# Reading a sheet: a minibinder on an NTF2-like protein

What does a binder do with a tryptophan that sits in a β-strand and offers a broad, flat, mostly greasy surface? Our target, a Nuclear transport factor 2 family protein from unclassified Chitinophagaceae, has one in the middle of its site, with hydrophobic neighbours and charged residues further out. The binder is a 92-residue helical minibinder. Nothing here was measured: the structures and the outcomes are all computed.

Target sequence: MHGLTPTYSASFVMDSAKNTETVLALWQEWKSGDLSKSRSHFADSMAFFLADGSSMMGPTDTLMKGMQAYRGSFTKMEKCWKQFCCVKCTDKNENWVAVWGNEIETNQAGEVDTISLQETWRFNKEGKVNMMFQALRKGVPLLRRVNKLNTEF

Starting binder, our first reference: HDRRERFRRLIEKIRPLLRELRRRLEESKISRGQAEEIMRLLDELERATDPEERREIIRELYYVAADLGDYVPQENLYIVIMIMIYLPDMME

Predicted starting complex, target first:
Amino acid sequence: MHGLTPTYSASFVMDSAKNTETVLALWQEWKSGDLSKSRSHFADSMAFFLADGSSMMGPTDTLMKGMQAYRGSFTKMEKCWKQFCCVKCTDKNENWVAVWGNEIETNQAGEVDTISLQETWRFNKEGKVNMMFQALRKGVPLLRRVNKLNTEF
Amino acid sequence: HDRRERFRRLIEKIRPLLRELRRRLEESKISRGQAEEIMRLLDELERATDPEERREIIRELYYVAADLGDYVPQENLYIVIMIMIYLPDMME
Repeated sequence: MHGLTPTYSASFVMDSAKNTETVLALWQEWKSGDLSKSRSHFADSMAFFLADGSSMMGPTDTLMKGMQAYRGSFTKMEKCWKQFCCVKCTDKNENWVAVWGNEIETNQAGEVDTISLQETWRFNKEGKVNMMFQALRKGVPLLRRVNKLNTEF
Repeated sequence: HDRRERFRRLIEKIRPLLRELRRRLEESKISRGQAEEIMRLLDELERATDPEERREIIRELYYVAADLGDYVPQENLYIVIMIMIYLPDMME
């Protein structure tokens, strides 16, 4: 075996499904369009790194207003997961959920986009989400649509 | 605490994971090029001094790693996740 051994890999252990359940609940509320129940899952400050290259960082209450407004720009929303993995990073005392899935969006003009997404969610020691990173997977129109030049995080 | 030294140490954790993932993906010709691209981007990140350049490289690394998740069998997916966990942490 080349490279580092399980010792450095021992910084990661499999996690329970609890945090995945939180992510799926957040997905359900994203689909519903009312994010009011989502707030309780987040820490007081958040960092969102969105698939279109934009980022939103700061007080969660402020960011949630922006997230609600952005969600409101779509008239229909479906989101389905394909696979996930939950791990705990023991040297940083953080829990992580990675989810691969698809999102089907209908905008105000009636245009329908199918988006292949990957999301990585970080949970602090209080069990609250304090970071989410989104990525598009190849062939997804969203990567070609907006903010793709020299993206800012 | 030298921030450049912190990035160097994180990259040293990621490289062995990429080598192992690449070795396991030798049977899949589709993902081999992506693993090689990640290795090149890690070299660039280690040398980069401009904060905006660093963030751009980290974002590219994350996107390439996320694509690997479509090709990597479930039993190896934990390697992809470990790489992806280190990348967002470097954004802060």

The tryptophan is W100 of the target. In the starting model, binder helix 4 lies over it and over F12, C85 and W96, while helix 3 reaches Q118, F133, A135 and R137. Each mutant below is compared with the reference of the moment.

## Helix 4 over W100

Would a mutant with L77W and I85V be predicted to bind the target less well than the reference? In helix 4, L77 packs on the target's Q83 and W100, and I85 on F12 and W96. Yes, predicted binding is weaker, so the reference stays. Neither new side chain is placed with confidence, so there are no contacts to reason from. One mutation adds bulk and the other removes it, and the pair doesn't tell us which matters.

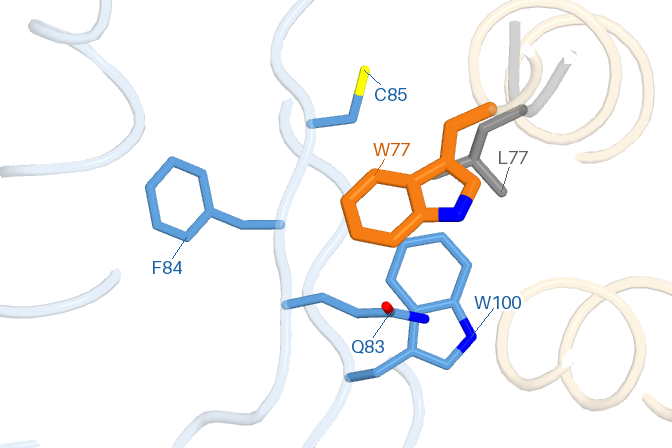
L77W in close-up, with the old side chain gray, the new one orange and the target's Q83, F84, C85 and W100 blue. The close-ups each come from a single predicted structure, whose polar contacts are dashed; the discussion ignores those that don't recur across predictions.

Keep L77 in view, and estimate whether L77K with M91V improves, impairs or maintains binding. M91, near the end of helix 4, packs on the target's F49. The predicted answer is that binding is maintained, and the reference is unchanged. K77 hydrogen-bonds to Q83 and still lies against C85 and W100, perhaps because lysine's long carbon chain can cover a greasy surface while its charge meets a polar group. V91 has no steady contact, and the pose shifts.

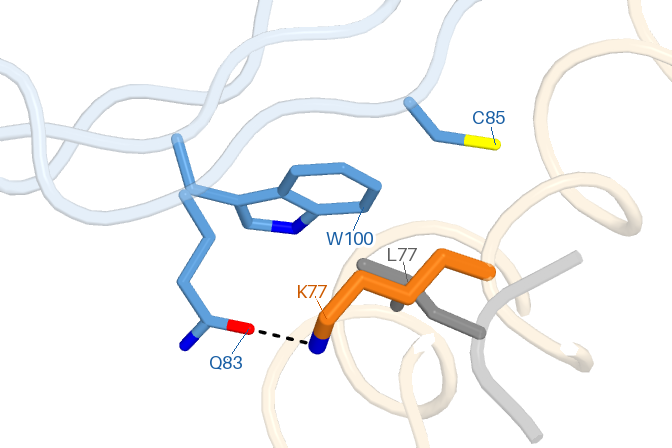
L77K in close-up, beside the target's Q83, C85 and W100.

## The start of helix 3

Would E52K disrupt binding to the target? E52 lies in helix 3 and has no steady contact with the target, but the mutation reverses its charge. No, predicted binding looks undisturbed, and the reference stays. K52 makes no steady contact either. The pose shifts, and the contacts don't explain why.

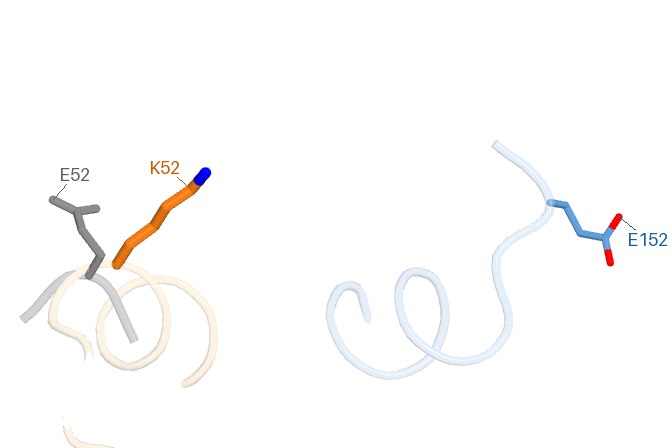
E52K in close-up, with the target's E152 drawn.

## Both ends of helix 4

I'd welcome your opinion on Y78V with P88I: do they push the predicted affinity up or down? Y78, early in helix 4, has no steady contact, while P88, near its end, packs on the target's F133. Up, and by a large margin, in the predictions; this mutant becomes the new reference. V78 now packs on L4, M14 and C85, and I88 reaches W96, T120, M131 and F133. K13 loses its salt bridge with D91, so the gain probably comes from added hydrophobic contact, though the two mutations can't be credited separately.

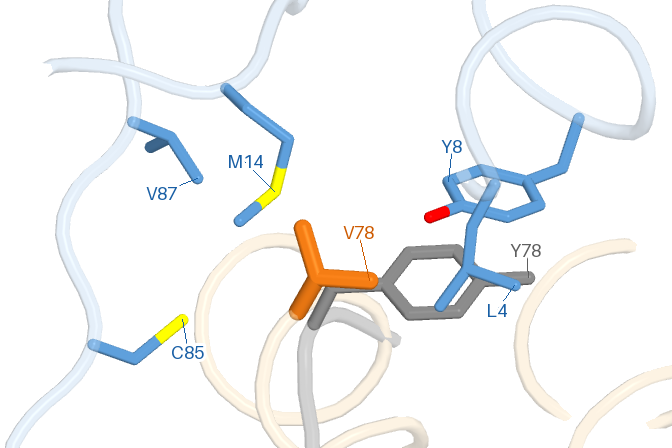
Y78V in close-up, with the target's L4, Y8, M14, C85 and V87.

## The middle of helix 4

Would I79V and V80N together be expected to weaken binding relative to the new reference? I79 packs on the target's Y8, and V80 only grazes W100. Yes, predicted binding is weaker, and the reference holds. The binder settles into a different pose, in which V79 covers C85, V87, A98 and W100 and N80 lies against F12. Asparagine's polar group may be poorly matched to that aromatic ring, but with the whole pose changed this is a tentative reading.

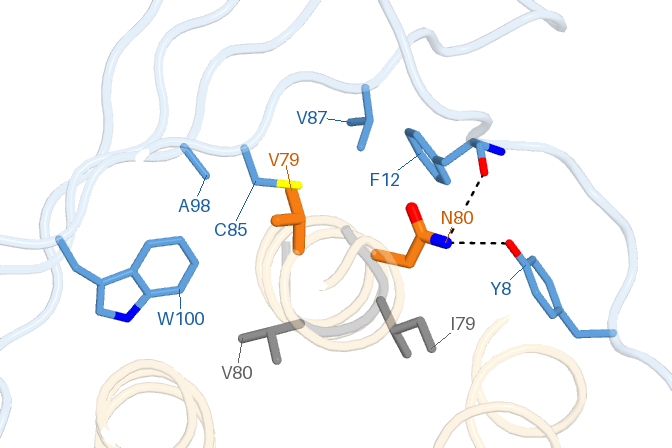
I79V and V80N near the target's Y8, F12, C85, V87, A98 and W100, with the old binder laid onto the new pose.

Next, estimate the effect of I81Y with M84S. I81 packs on the target's C85, V87, W96 and A98, and M84 on W100 and Q118. The predictions say the pair likely impairs binding, and severely, so the reference stays. Neither new side chain has a confidently modelled position. Serine is small and polar where methionine was long and greasy, which may be part of the trouble, but the tyrosine arrived with it.

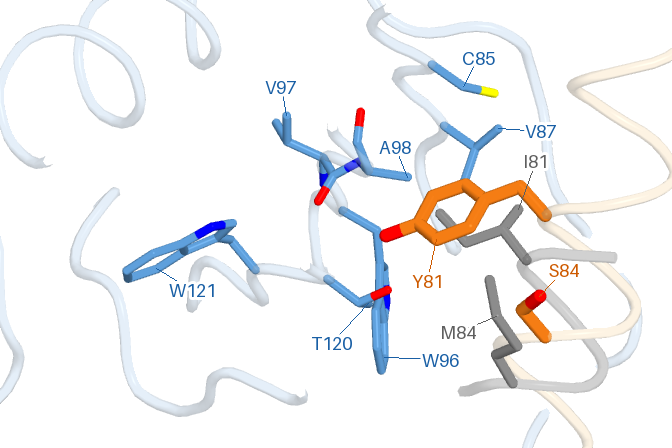
I81Y and M84S in close-up, with the target's C85, V87, W96, V97, A98, T120 and W121.

What if position 84 stays hydrophobic? Would M84L, together with R59N, disrupt binding? R59, in helix 3, barely meets the target's G53. No, predicted binding looks about the same, and the reference is kept. N59 touches nothing steadily, and L84 makes only light contact with W100, Q118 and T120. Nearby, V80 now packs on W100 and I81 on V97, which may make up for the lighter touch at 84.

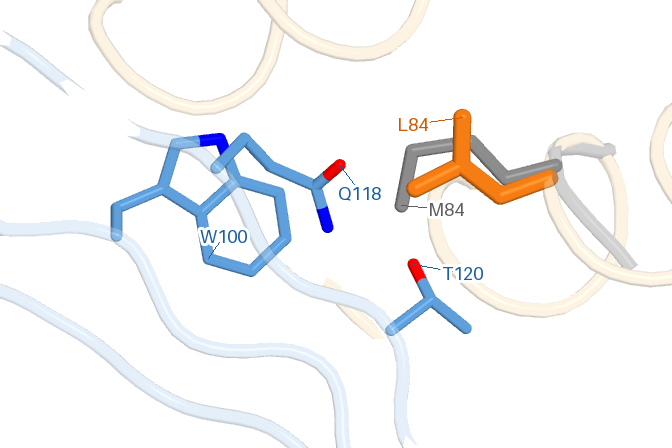
M84L near the target's W100, Q118 and T120, with the old binder laid onto the new pose.

## Helix 2

Does Q34Y push the predicted affinity up or down? Q34 sits in helix 2 and has no steady contact with the target. Up, according to the predictions, and the mutant becomes the reference. Y34 packs on P141, in a target loop. Tyrosine's aromatic ring suits proline's nonpolar one, which is the likely reason. This mutation came alone, so the predicted gain is its own, even though I81 loses its contact with W96.

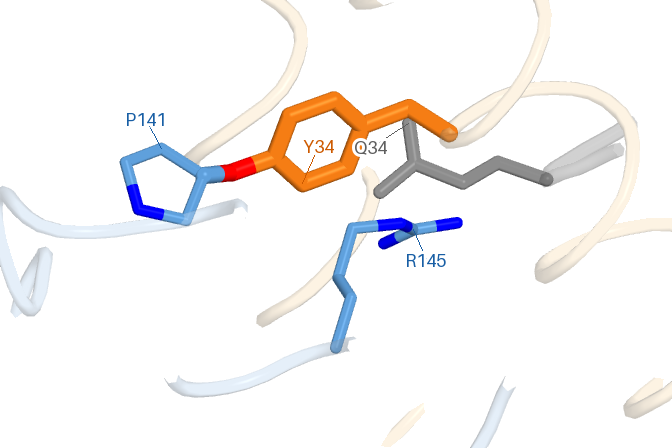
Q34Y in close-up, beside the target's P141 and R145.

## Where helices 3 and 4 share the sheet

Tyrosine comes back to position 81, this time with Y63D. Would this mutant be predicted to bind less well than the reference? Y63, in helix 3, packs on the target's A135, and I81 covers C85, V87 and A98. No, predicted binding is about as good, and the reference stays. Y81 spreads over those residues and W96, V97 and T120, and its side chain hydrogen-bonds to the backbone of V97 and A98. D63 barely touches A135 and K138. The added contacts at 81 may offset the loss at 63.

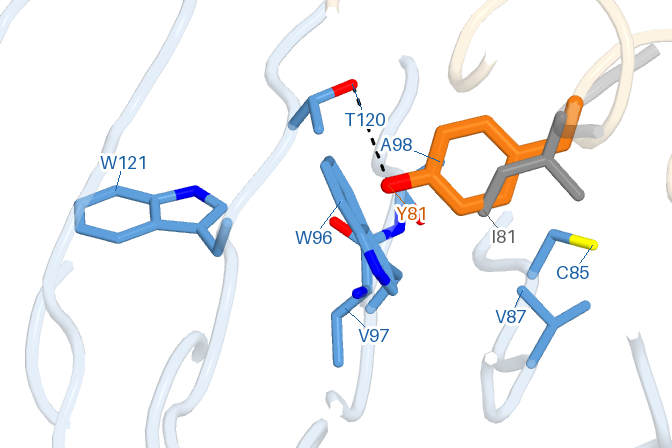
I81Y in close-up, with the target's C85, V87, W96, V97, A98, T120 and W121.

Now estimate Y62L with V78F. Y62, in helix 3, hydrogen-bonds to the target's Q118 and T120 and packs on Q118, F133 and A135; V78 packs on M14 and C85. The pair is predicted to improve binding, and it becomes the reference. L62 keeps only F133, while F78 packs on Y8 and M14. Y63, M84 and M91 also gain contacts, on F133 for the first two and F49 for the third. Extra hydrophobic packing may outweigh the lost hydrogen bonds, but the two mutations can't be separated.

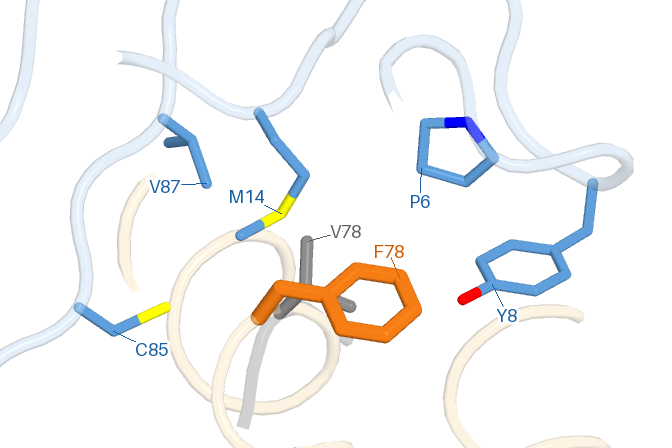
V78F in close-up, with the target's P6, Y8, M14, C85 and V87.

## Helix 3, from R59 to Y71

Would R59K disrupt binding? R59 still barely touches the target's G53. No, the predictions show little change, and the reference stands. K59 has no steady contact, so little was at stake; the positive charge is kept as well. D67's side chain gains a hydrogen bond to the backbone of G139, with no clear benefit.

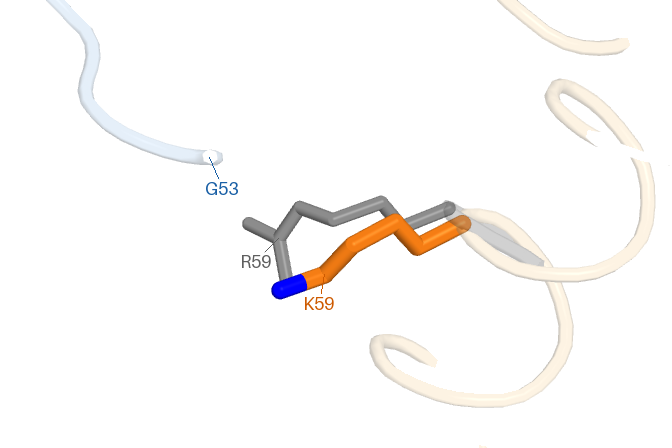
R59K in close-up, beside the target's G53.

Keep R59K and add G69L: does predicted affinity go up or down? G69 has no side chain, but its backbone hydrogen-bonds to the target's Q83. Down, in the predictions, and the reference stays. L69 packs on W100 and Q118, yet the bond to Q83 is gone, and so are A66's backbone bond to W100 and Q74's side-chain bond to the backbone of F84. Since R59K alone changed little, suspicion falls on G69L: the larger side chain probably costs the close fit.

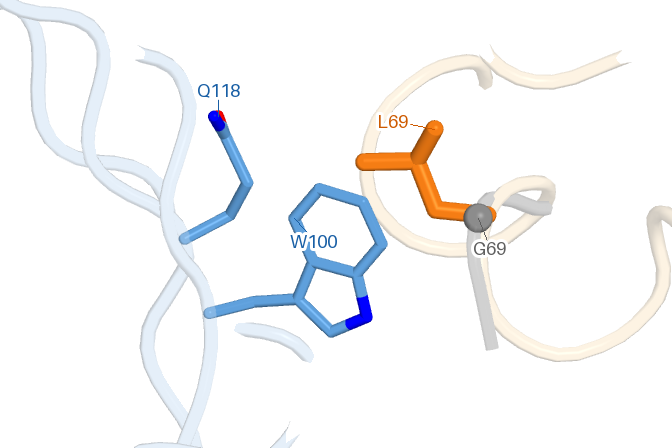
G69L in close-up, with the target's W100 and Q118.

Would Y63L with A66H be predicted to bind less well? Y63's side chain hydrogen-bonds to the backbone of the target's A51 and packs on F133 and A135. A66 packs on Q118, and its backbone bonds to W100. Yes, predicted binding is weaker, and the reference is kept. H66 keeps the W100 bond and adds many contacts, including hydrogen bonds to S116, while L63 moves to R137. The pose shifts and D70 loses its salt bridge with R137. The bulkier histidine may be forcing that shift, but the pair leaves it open.

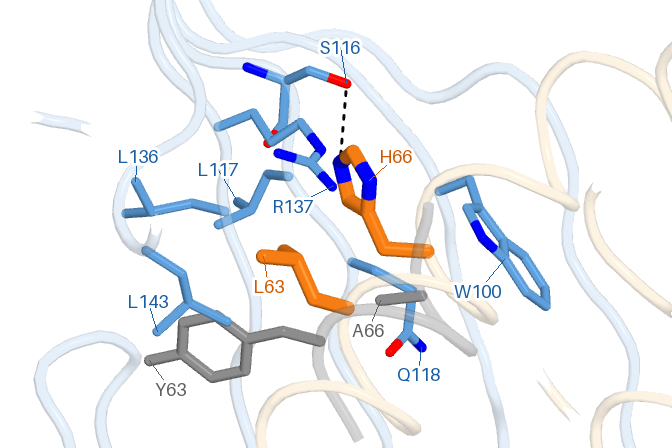
A66H and Y63L in close-up, with the target's W100, S116, L117, Q118, L136, R137 and L143.

Back to G69 and its backbone bond to Q83. Estimate G69H with Y71E, where Y71 barely touches the target's G139. Binding is predicted to be impaired, and badly; the reference stays. H69 packs on Q83 and W100 and hydrogen-bonds to R137, but the backbone bond to Q83 is lost again. E71 touches nothing steadily. Bulk at 69 is again the likelier culprit, though Y71E could contribute.

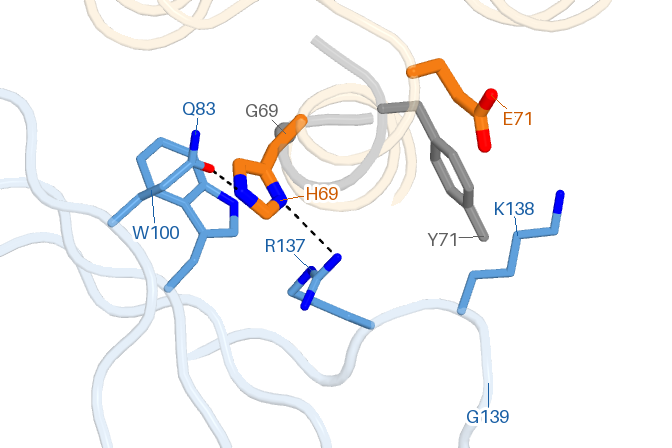
G69H and Y71E in close-up, with the target's Q83, W100, R137, K138 and G139.

Would L62Y with Y63K disrupt binding? L62 packs on the target's F133; Y63 hydrogen-bonds to the backbone of A51 and packs on F133 and A135. No, predicted binding is about the same, and the reference stays. Y62 regains its hydrogen bonds to Q118 and T120 and its packing on Q118 and A135, while K63 barely touches A135 and L136. What one position gains may balance what the other loses.

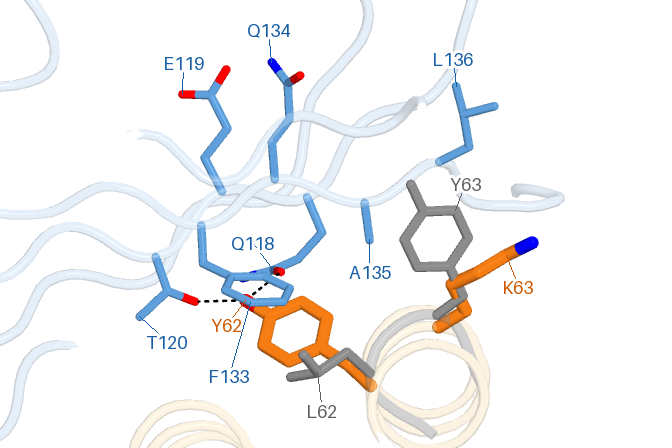
Y63K and L62Y in close-up, with the target's Q118, E119, T120, F133, Q134, A135 and L136.

And Y63L with Q74Y: is the predicted push up or down? Q74, in helix 4, hydrogen-bonds through its side chain to the backbone of the target's F84. Neither direction, the predictions suggest, and the reference stands. L63 keeps only A135, while Y74 keeps the bond to F84, which both polar side chains can make. Since Y63L is tolerated here, A66H looks the likelier problem in the earlier pair.

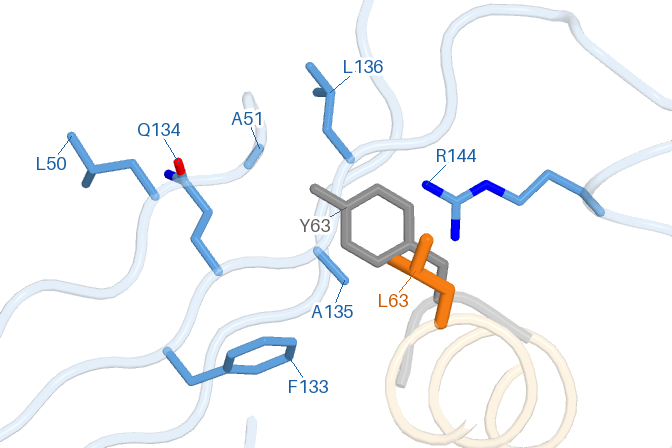
Y63L in close-up, with the target's L50, A51, F133, Q134, A135, L136 and R144.

## The best design

The overall best is the reference that carries Q34Y, Y62L, Y78F and P88I relative to the start. It is predicted to bind far better than the starting design, and its interface is modelled with confidence.

Best binder: HDRRERFRRLIEKIRPLLRELRRRLEESKISRGYAEEIMRLLDELERATDPEERREIIRELLYVAADLGDYVPQENLFIVIMIMIYLIDMME

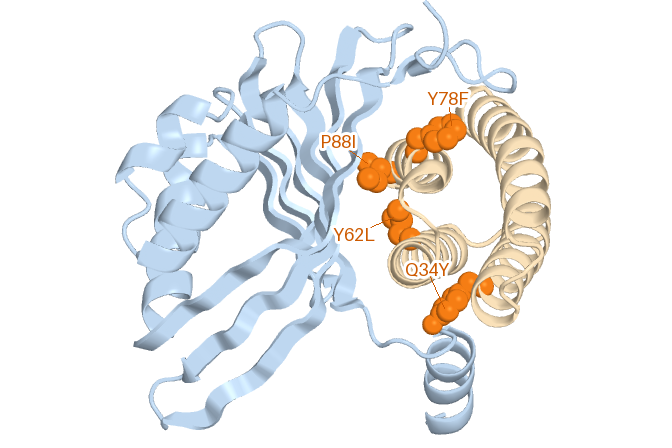
The whole final complex, with the target pale blue, the binder pale orange and the side chains that differ from the start as orange spheres.

## What this target wants from a binder

The predictions favor a hydrophobic helix 4. Positions 77, 78, 81, 84, 85 and 88 carry the packing on F12, M14, C85, W96, W100 and F133. Nonpolar side chains suit 78 and 88, though their predicted gains came in pairs. Leucine is tolerated at 84, tyrosine may be at 81, and lysine at 77 seems acceptable. Serine at 84 and asparagine at 80 are best avoided, with the doubt that each had a partner.

On helix 3, keep G69 small: both larger replacements came with predicted losses. A66 probably wants the same. Position 62 accepts leucine or tyrosine, and 59 and 63 are forgiving. D67 and D70 offer negative charge near K82, R137 and K138, as D89 and E92 do for K92 and R122; none of these four was varied, so their importance is only inferred.

Finally, an aromatic side chain at 34 to meet P141 is the clearest single gain the predictions offer.